Biochemist: The target is a STAS/SEC14 domain-containing protein from Bacteroidota: MKMYQNDHVVVAVEYHAHLLQQVWQGLPSSENYREASLVSLQLAEKHHLSRWLIDQQQLRQFNPMDLQWFTQQWLPEAIYRLPARVRIAVVLTDLNQFNKLGSDLVLRAAFDMNPAIASRYFLDTASARAWLSTPHPSP

The starting binder is a nanobody: QLQLVESGGGLVQAGGSLRLSCTASGSVYHMGWFRQGPGKEREFVAYIDIDSGFTYYADSVKGRFTISRDNAKNTLYLQMNSLKSEDTAVYYCAAAPRNSRSSDDVWGKGTRVTVSS

In silico complex, binder last:
């Protein structure tokens, strides 16, 4: 179910699967990026969404200042407010593009703050959804 | 259409240095270098954000390579020091054009770097 939208992102929730989905496109303004990030945190906390599908296939570039805000402001709040065992699937068209660089920075920071976070990259949403749907195996 | 022209590749002994250049024909948001070694997938090397000056490097080149830009010449540089045989690759300049409706990165034709033992 679509919960939030702006010019650069659609945020949807699949309550049955405890899944939050973000579908990004274009070059998000800082206002749109940060608002969508805050809305996603609120939804995930309220509905106990421990499975994140972040589709960046149409995202053109990231803004380094927004990533700095994300790692310094958003991420510490998320680690405190969300379940300890979160799975994050990031979908890209190519694992050797600038878009992966932004995700690498964020995911490394997340793992450093909470090593129970699991993350993986995928080249399509079907593979990402399959991985997110597996039962929680031991590390 | 944005054009990127690389230069500066060549043959160099291990431990040596090279400087790659990439001149852009128009305005860009970001620029960087990727490389593709023999039989390998293309991999990220270095990145610079034009507006903020933020730089980032692949772990394999950190401390040895330096990315920089001359705004007056619209030219990106990659200074490569302490070169190793595993640095042998075709190096591609890549950029995100400011005035394009396309989400695709623009790529140069590449410049070959060969590091011999």
């Amino acid at each position: 179910m679509k919960m939030y939208q702006n010019d650069h992102v659609v945020v949807a929730v699949e309550y049955h699967a405890h899944l939050l989905q973000q579908v990004w496109q274009g070059l998000p303004s800082s206002e749109n990026y940060r608002e969508a990030s805050l809305v996603s945190l609120q939804l995930a906390e309220k509905h106990h969404l421990s499975r994140w599908l972040i589709d960046q296939q149409q995202l053109r570039q990231f803004n380094p200042m927004d990533l700095q805000w994300f790692t310094q402001q958003w991420l510490p709040e998320a680690i405190y407010r969300l379940p300890a065992r979160v799975r994050i699937a990031v979908v890209l068209t190519d694992l050797n593009q600038f878009n992966k660089l932004g995700s690498d920075l964020v995911l490394r920071a997340a793992f450093d703050m909470n090593p129970a976070i699991a993350s993986r990259y995928f080249l399509d949403t079907a593979s990402a959804r399959a991985w997110l749907s597996t039962p929680h195996p031991s590390p | 259409q944005l054009q990127l022209v690389e230069s500066g590749g060549g043959l160099v002994q291990a431990g040596g240095s090279l400087r790659l250049s990439c001149t852009a024909s128009g305005s860009v948001y970001h620029m960087g270098w990727f490389r593709q070694g023999p039989g390998k997938e293309r991999e990220f090397v270095a990145y610079i954000d034009i507006d903020s000056g933020f730089t980032y490097y692949a772990d394999s080149v950190k401390g040895r390579f330096t990315i920089s830009r001359d705004n007056a010449k619209n030219t990106l540089y990659l200074q490569m020091n302490s070169l190793k045989s595993e640095d042998t690759a075709v190096y591609y300049c890549a950029a995100a054009p400011r005035n394009s409706r396309s989400s695709d990165d623009v790529w140069g034709k590449g410049t070959r770097v060969t590091v011999s033992s």

Where do they meet?

Structural biologist: Numbering each chain sequentially, not by an antibody scheme, the nanobody covers the target's helical Pro64, Phe98, Leu101 and Leu105, and reaches its loops around Arg60 and Asn96. Every structure and outcome here is a model's prediction, untested by experiment.

Biochemist: With that nanobody as the baseline, what does its Ser52Arg mutation do?

Structural biologist: Ser52 grazes target Pro64. The design is predicted to bind more weakly. It has no reliable docking position, so contacts cannot explain why.

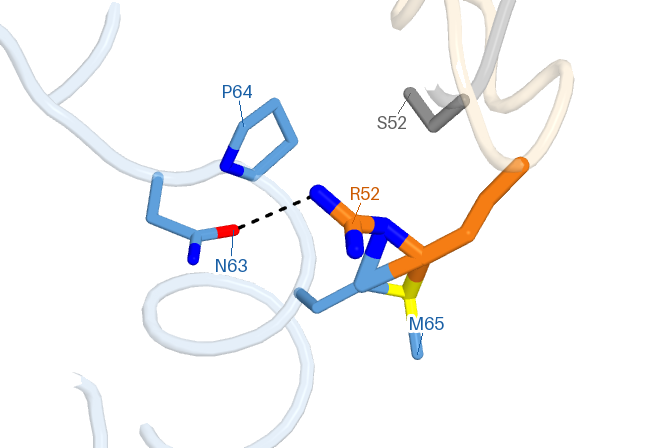
Ser52Arg near target Asn63, Pro64 and Met65, with the old side chain gray, the new one orange and target residues blue. Only one of the repeated predictions is pictured each time, with dashes for its possible hydrogen bonds; the text goes by what most predictions agree on, which may be fewer bonds.

Biochemist: What about Asp49Phe with Phe54Met?

Structural biologist: Both original residues rest against target Pro64. The pair underperforms in silico. Its placement is uncertain, and neither mutation can be blamed alone.

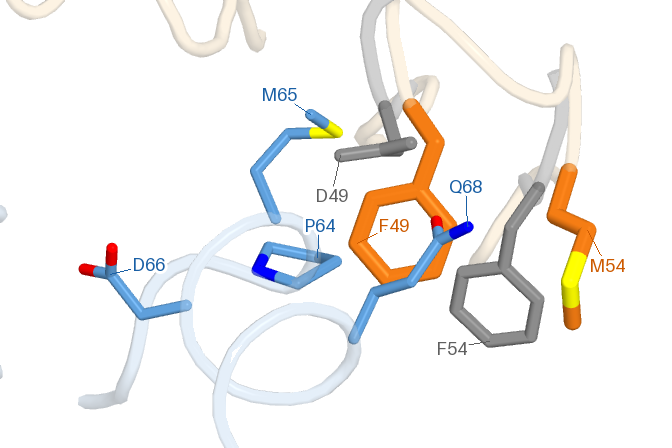
Asp49Phe and Phe54Met near target Pro64, Met65 and Gln68, with the old binder overlaid on the new pose.

Biochemist: And His30Ile with Ser102Thr?

Structural biologist: His30 touches and hydrogen-bonds to target Gln61, while Ser102 has a backbone hydrogen bond with target Arg60. Weaker binding is predicted, without a dependable pose. Isoleucine's side chain cannot hydrogen-bond, which may contribute.

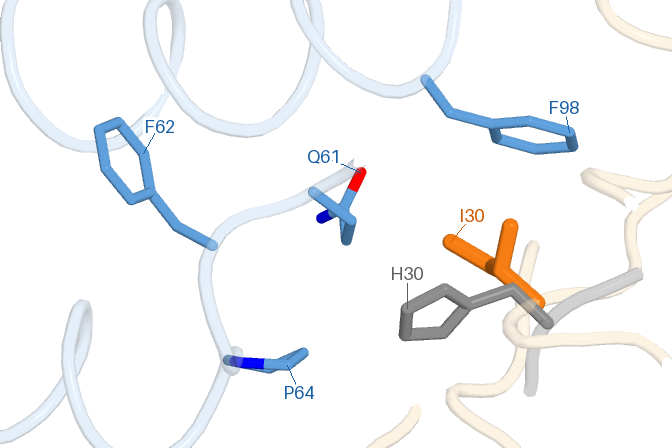
His30Ile among target Gln61, Phe62, Pro64 and Phe98.

Biochemist: How do Ser52Ala and Ser102Trp fare together?

Structural biologist: These serines meet target Pro64 and Arg60, respectively. Replacing both is predicted to destabilize the complex. The geometry is too uncertain to show a cause.

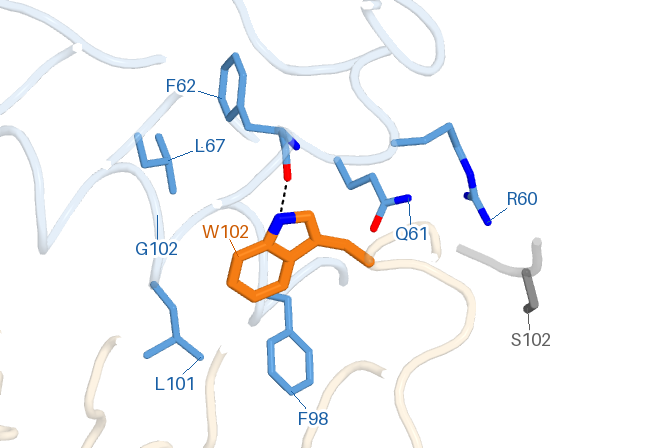
Ser102Trp near target Arg60, Phe62 and Phe98, with the old binder overlaid on the new pose.

Biochemist: What happens with Gly32Met?

Structural biologist: Gly32 lightly brushes target Phe98. Methionine underperforms in silico, leaving no trustworthy pose. Perhaps there is little room for a side chain here.

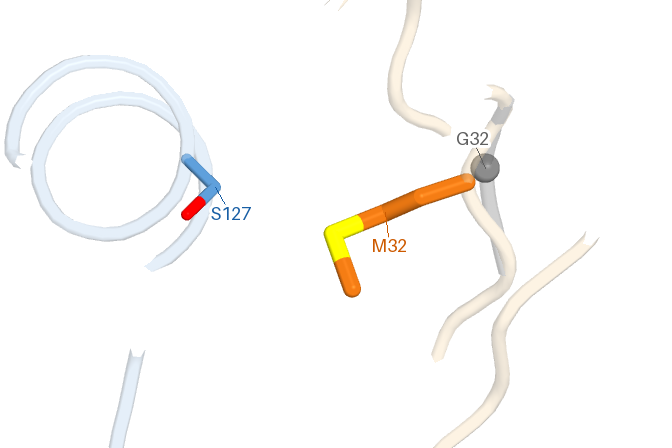
Gly32Met near target Ser127, with the old binder overlaid on the new pose.

Biochemist: And Ala96Gln?

Structural biologist: Ala96 only just reaches target Gln61. This design is predicted to bind more tightly and becomes the baseline. Gln96 hydrogen-bonds to the backbone of target Arg60 and lies against target Phe98. Binder residues 103 to 105 gain contacts with target Leu95 and Asn96, although binder His30 loses its hydrogen bond to Gln61, and binder Phe34 leaves Asn96. Glutamine's length and amide tip probably let it span the aromatic surface and the polar loop.

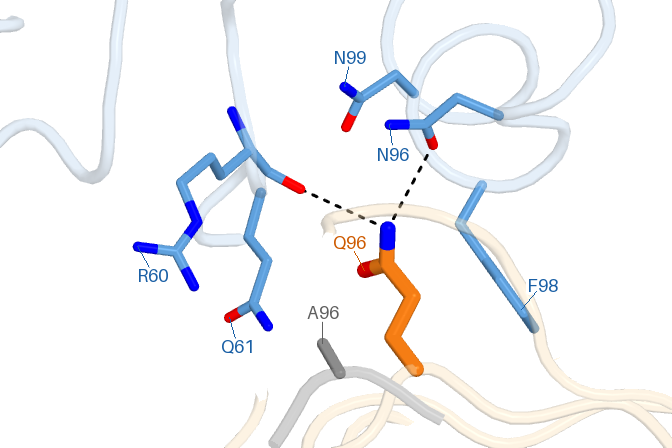
Ala96Gln among target Arg60, Gln61, Asn96 and Phe98.

Biochemist: What about Ala95Phe next door?

Structural biologist: Ala95 skims target Phe98. The mutation is predicted to destabilize the complex. The new ring hardly engages Phe98 either, and binder Ser103 stops nestling against target Arg60. The bulk may disturb the binder's loop instead of filling the interface.

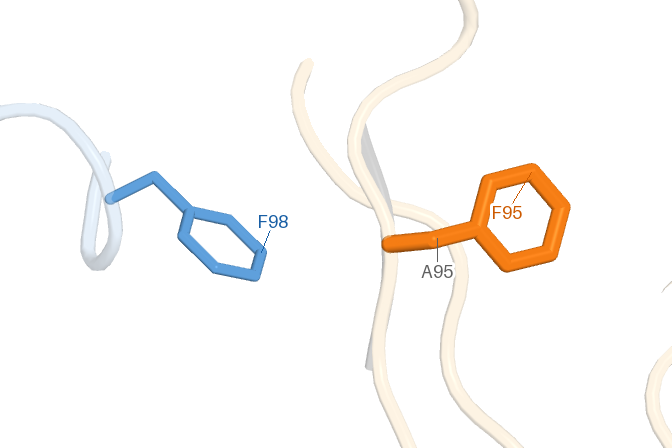
Ala95Phe beside target Phe98.

Biochemist: And Asp49Gly with Ser103Gly?

Structural biologist: Asp49 sits against target Pro64, while Ser103 touches target Arg60 and hydrogen-bonds to target Asn96. The pair outperforms the baseline in silico, so both carry forward. Gly49 has no persistent contact, and Gly103 merely brushes Arg60 and Asn96, so contacts don't explain the gain. Removing a charge beside proline or relaxing the loop might help, but the effects aren't separated.

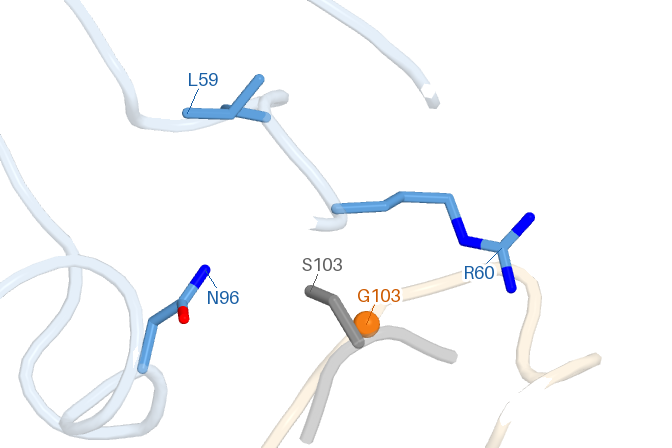
Ser103Gly near target Leu59, Arg60 and Asn96.

Biochemist: What does His30Leu do?

Structural biologist: In this baseline, His30 nestles among target Phe62, Pro64 and Phe98. The leucine design is predicted to bind more weakly. Leu30 keeps only Phe98, which gains binder Phe34 as a partner but loses binder Tyr47. Binder Arg101 also loses its backbone hydrogen bond with target Arg60. A flat, polar ring may fit here better than a branched hydrocarbon.

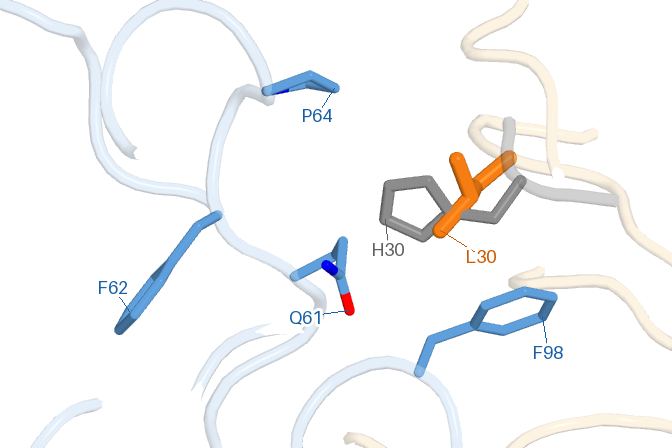
His30Leu among target Gln61, Phe62, Pro64 and Phe98.

Biochemist: And His30Ile with Asp104Tyr?

Structural biologist: His30 has those same partners, and Asp104 has no lasting one. This design underperforms by a wide margin in silico. Ile30 keeps target Pro64 and Phe98 but loses Phe62, while Tyr104 reaches target Leu95. Binder Tyr47 loses target Phe62 and Phe98, and binder Tyr56 loses target Leu101. Eroded central packing plausibly outweighs the added contact at the edge.

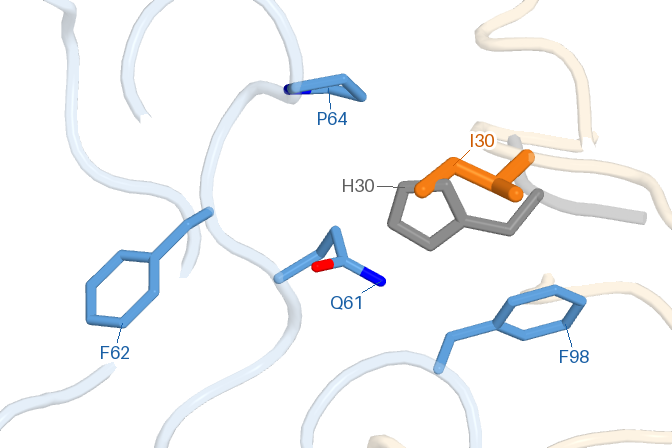
His30Ile beside target Gln61, Phe62, Pro64 and Phe98.

Biochemist: How about Met31Trp with Tyr47Glu?

Structural biologist: Met31 grazes target Phe98, whereas Tyr47 lies across target Phe62, Pro64, Phe98 and Leu101. The pair is predicted to destabilize the complex severely, and no credible pose emerges. Putting a charge against that hydrophobic patch is a likely cost, though the tryptophan could also contribute.

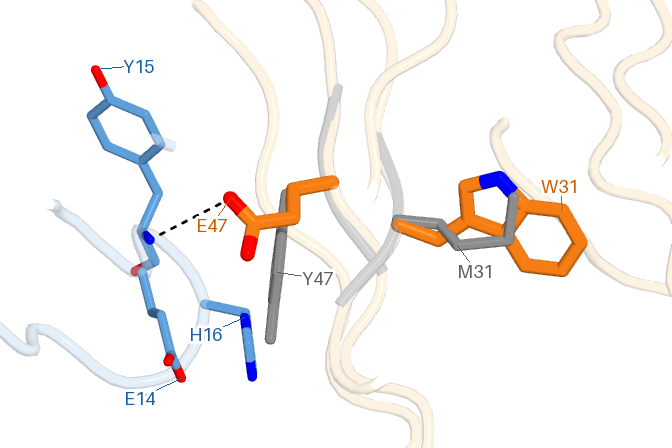
Tyr47Glu and Met31Trp near target Glu14, Tyr15 and His16, with the old binder overlaid on the new pose.

Biochemist: What does Asn99Arg change?

Structural biologist: Asn99 makes no sustained contact with the target. Predicted binding is about the same, so the baseline stays. Arginine finds no steady partner either, suggesting this position faces solvent.

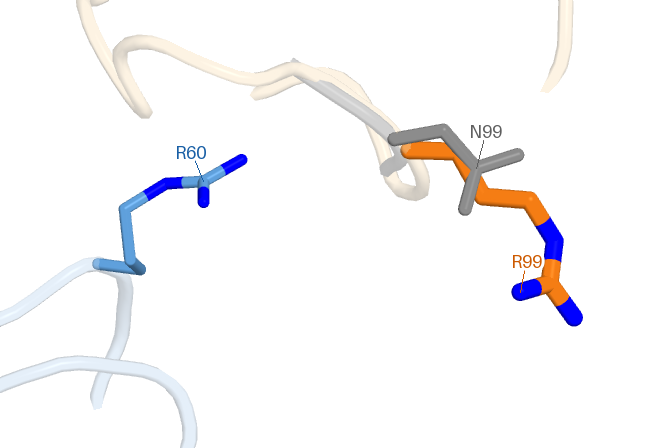
Asn99Arg near target Arg60.

Biochemist: And Arg98His?

Structural biologist: Binder Arg98 skims target Gln61. The design roughly ties the baseline in silico and isn't kept. His98 has no regular partner. Binder Gln96 and Pro97 gain hydrogen bonds with target Asn96 and Gln61, respectively, without apparent benefit.

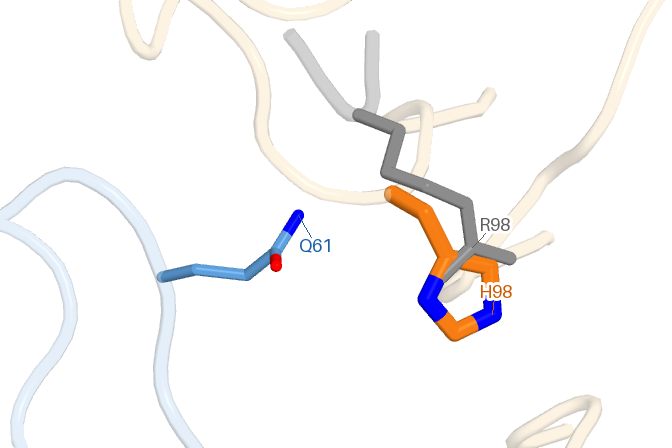
Arg98His near target Gln61.

Biochemist: What about Met31Phe with Phe54Val?

Structural biologist: Met31 has only glancing contact with target Phe98, and Phe54 leans on target Pro64. Together the mutations are predicted to stabilize the complex, and both join the baseline. Phe31 still only grazes Phe98, while Val54 keeps Pro64 and adds target Gln68. Binder Tyr29 and Phe34 gain target Pro64 and Phe98, respectively, though binder Tyr56 loses target Leu101. Valine may seat more closely against the helix, or Phe31 may brace the binder internally, but neither is tested alone.

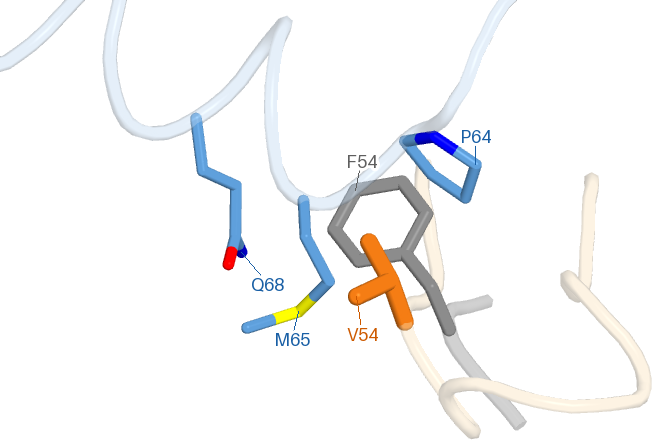
Phe54Val beside target Pro64, Met65 and Gln68.

Biochemist: And Gly103Ser with Asp104Lys?

Structural biologist: Gly103 brushes target Arg60 and Asn96, and Asp104 now rests on target Leu95. Predicted binding is essentially unchanged, so neither mutation is kept. Ser103 regains packing against Arg60 and a backbone hydrogen bond with Asn96, but Lys104 scarcely reaches Leu95. Binder Tyr29 loses target Pro64, and binder Arg101 loses its bond to Arg60. Gains and losses may cancel.

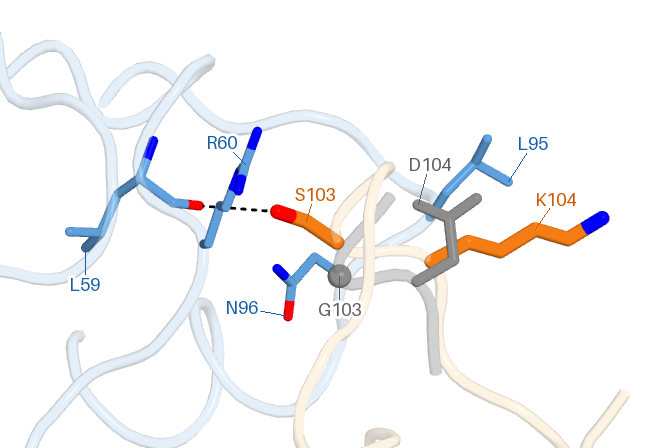
Gly103Ser and Asp104Lys near target Arg60, Leu95 and Asn96.

Biochemist: How does His30Ile fare with Gln96Asn?

Structural biologist: His30 now hydrogen-bonds to target Phe62's backbone and contacts both that residue and target Phe98. Gln96 hydrogen-bonds to target Gln61 and the backbone of target Arg60. The design is predicted to bind more weakly. Ile30 touches Gln61, Phe62 and Phe98, and binder Asn96 touches Gln61, but those hydrogen bonds disappear. Isoleucine lacks the polar atoms, and asparagine is probably too short.

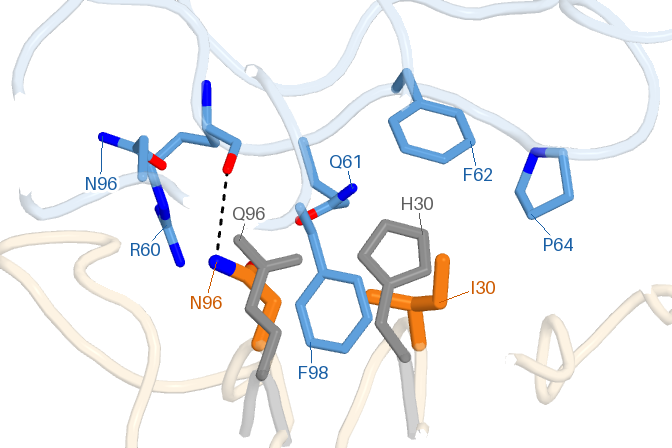
His30Ile and Gln96Asn among target Arg60, Gln61, Phe62 and Phe98.

Biochemist: Which design ranks highest overall?

Structural biologist: The one carrying Met31Phe, Asp49Gly, Phe54Val, Ala96Gln and Ser103Gly. It far outperforms the starting nanobody in silico, with moderate confidence in its modelled interface.

Its sequence is: QLQLVESGGGLVQAGGSLRLSCTASGSVYHFGWFRQGPGKEREFVAYIGIDSGVTYYADSVKGRFTISRDNAKNTLYLQMNSLKSEDTAVYYCAAQPRNSRSGDDVWGKGTRVTVSS

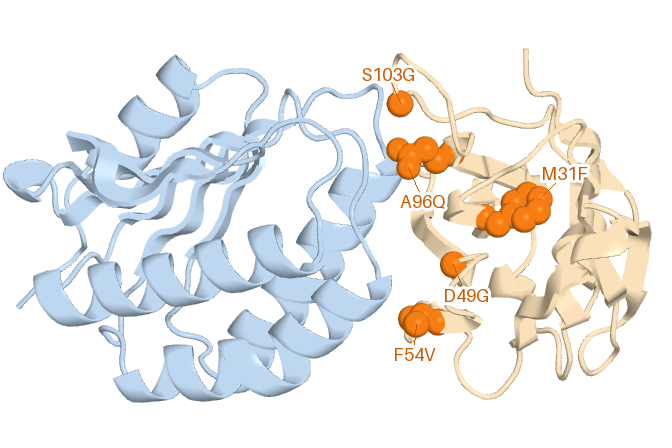
The whole final complex, with the target pale blue, the binder pale orange and side chains that differ from the start as orange spheres.

Biochemist: So what does this target want from a binder?

Structural biologist: The predictions favor aromatic cover for its hydrophobic patch: binder Phe34, Phe44, Tyr47 and Tyr56 over target Phe62, Phe98, Leu101 and Leu105. Around that patch, binder Asp59 forms a salt bridge with target Arg108, and binder Asp105 hydrogen-bonds to the target backbone around Gln97.

They also favor side chains that both pack and hydrogen-bond along target Arg60 to Phe62, namely binder His30 and Gln96, each supported by a single mutation. Glycine at binder positions 49 and 103, phenylalanine at 31 and valine at 54 are supported only in pairs, while binder positions 98 and 99 seem tolerant. On the binder, the predictions argue against aliphatic replacements for His30, bulk at 32 or 95, arginine at 52 and, less certainly, a charge at 47.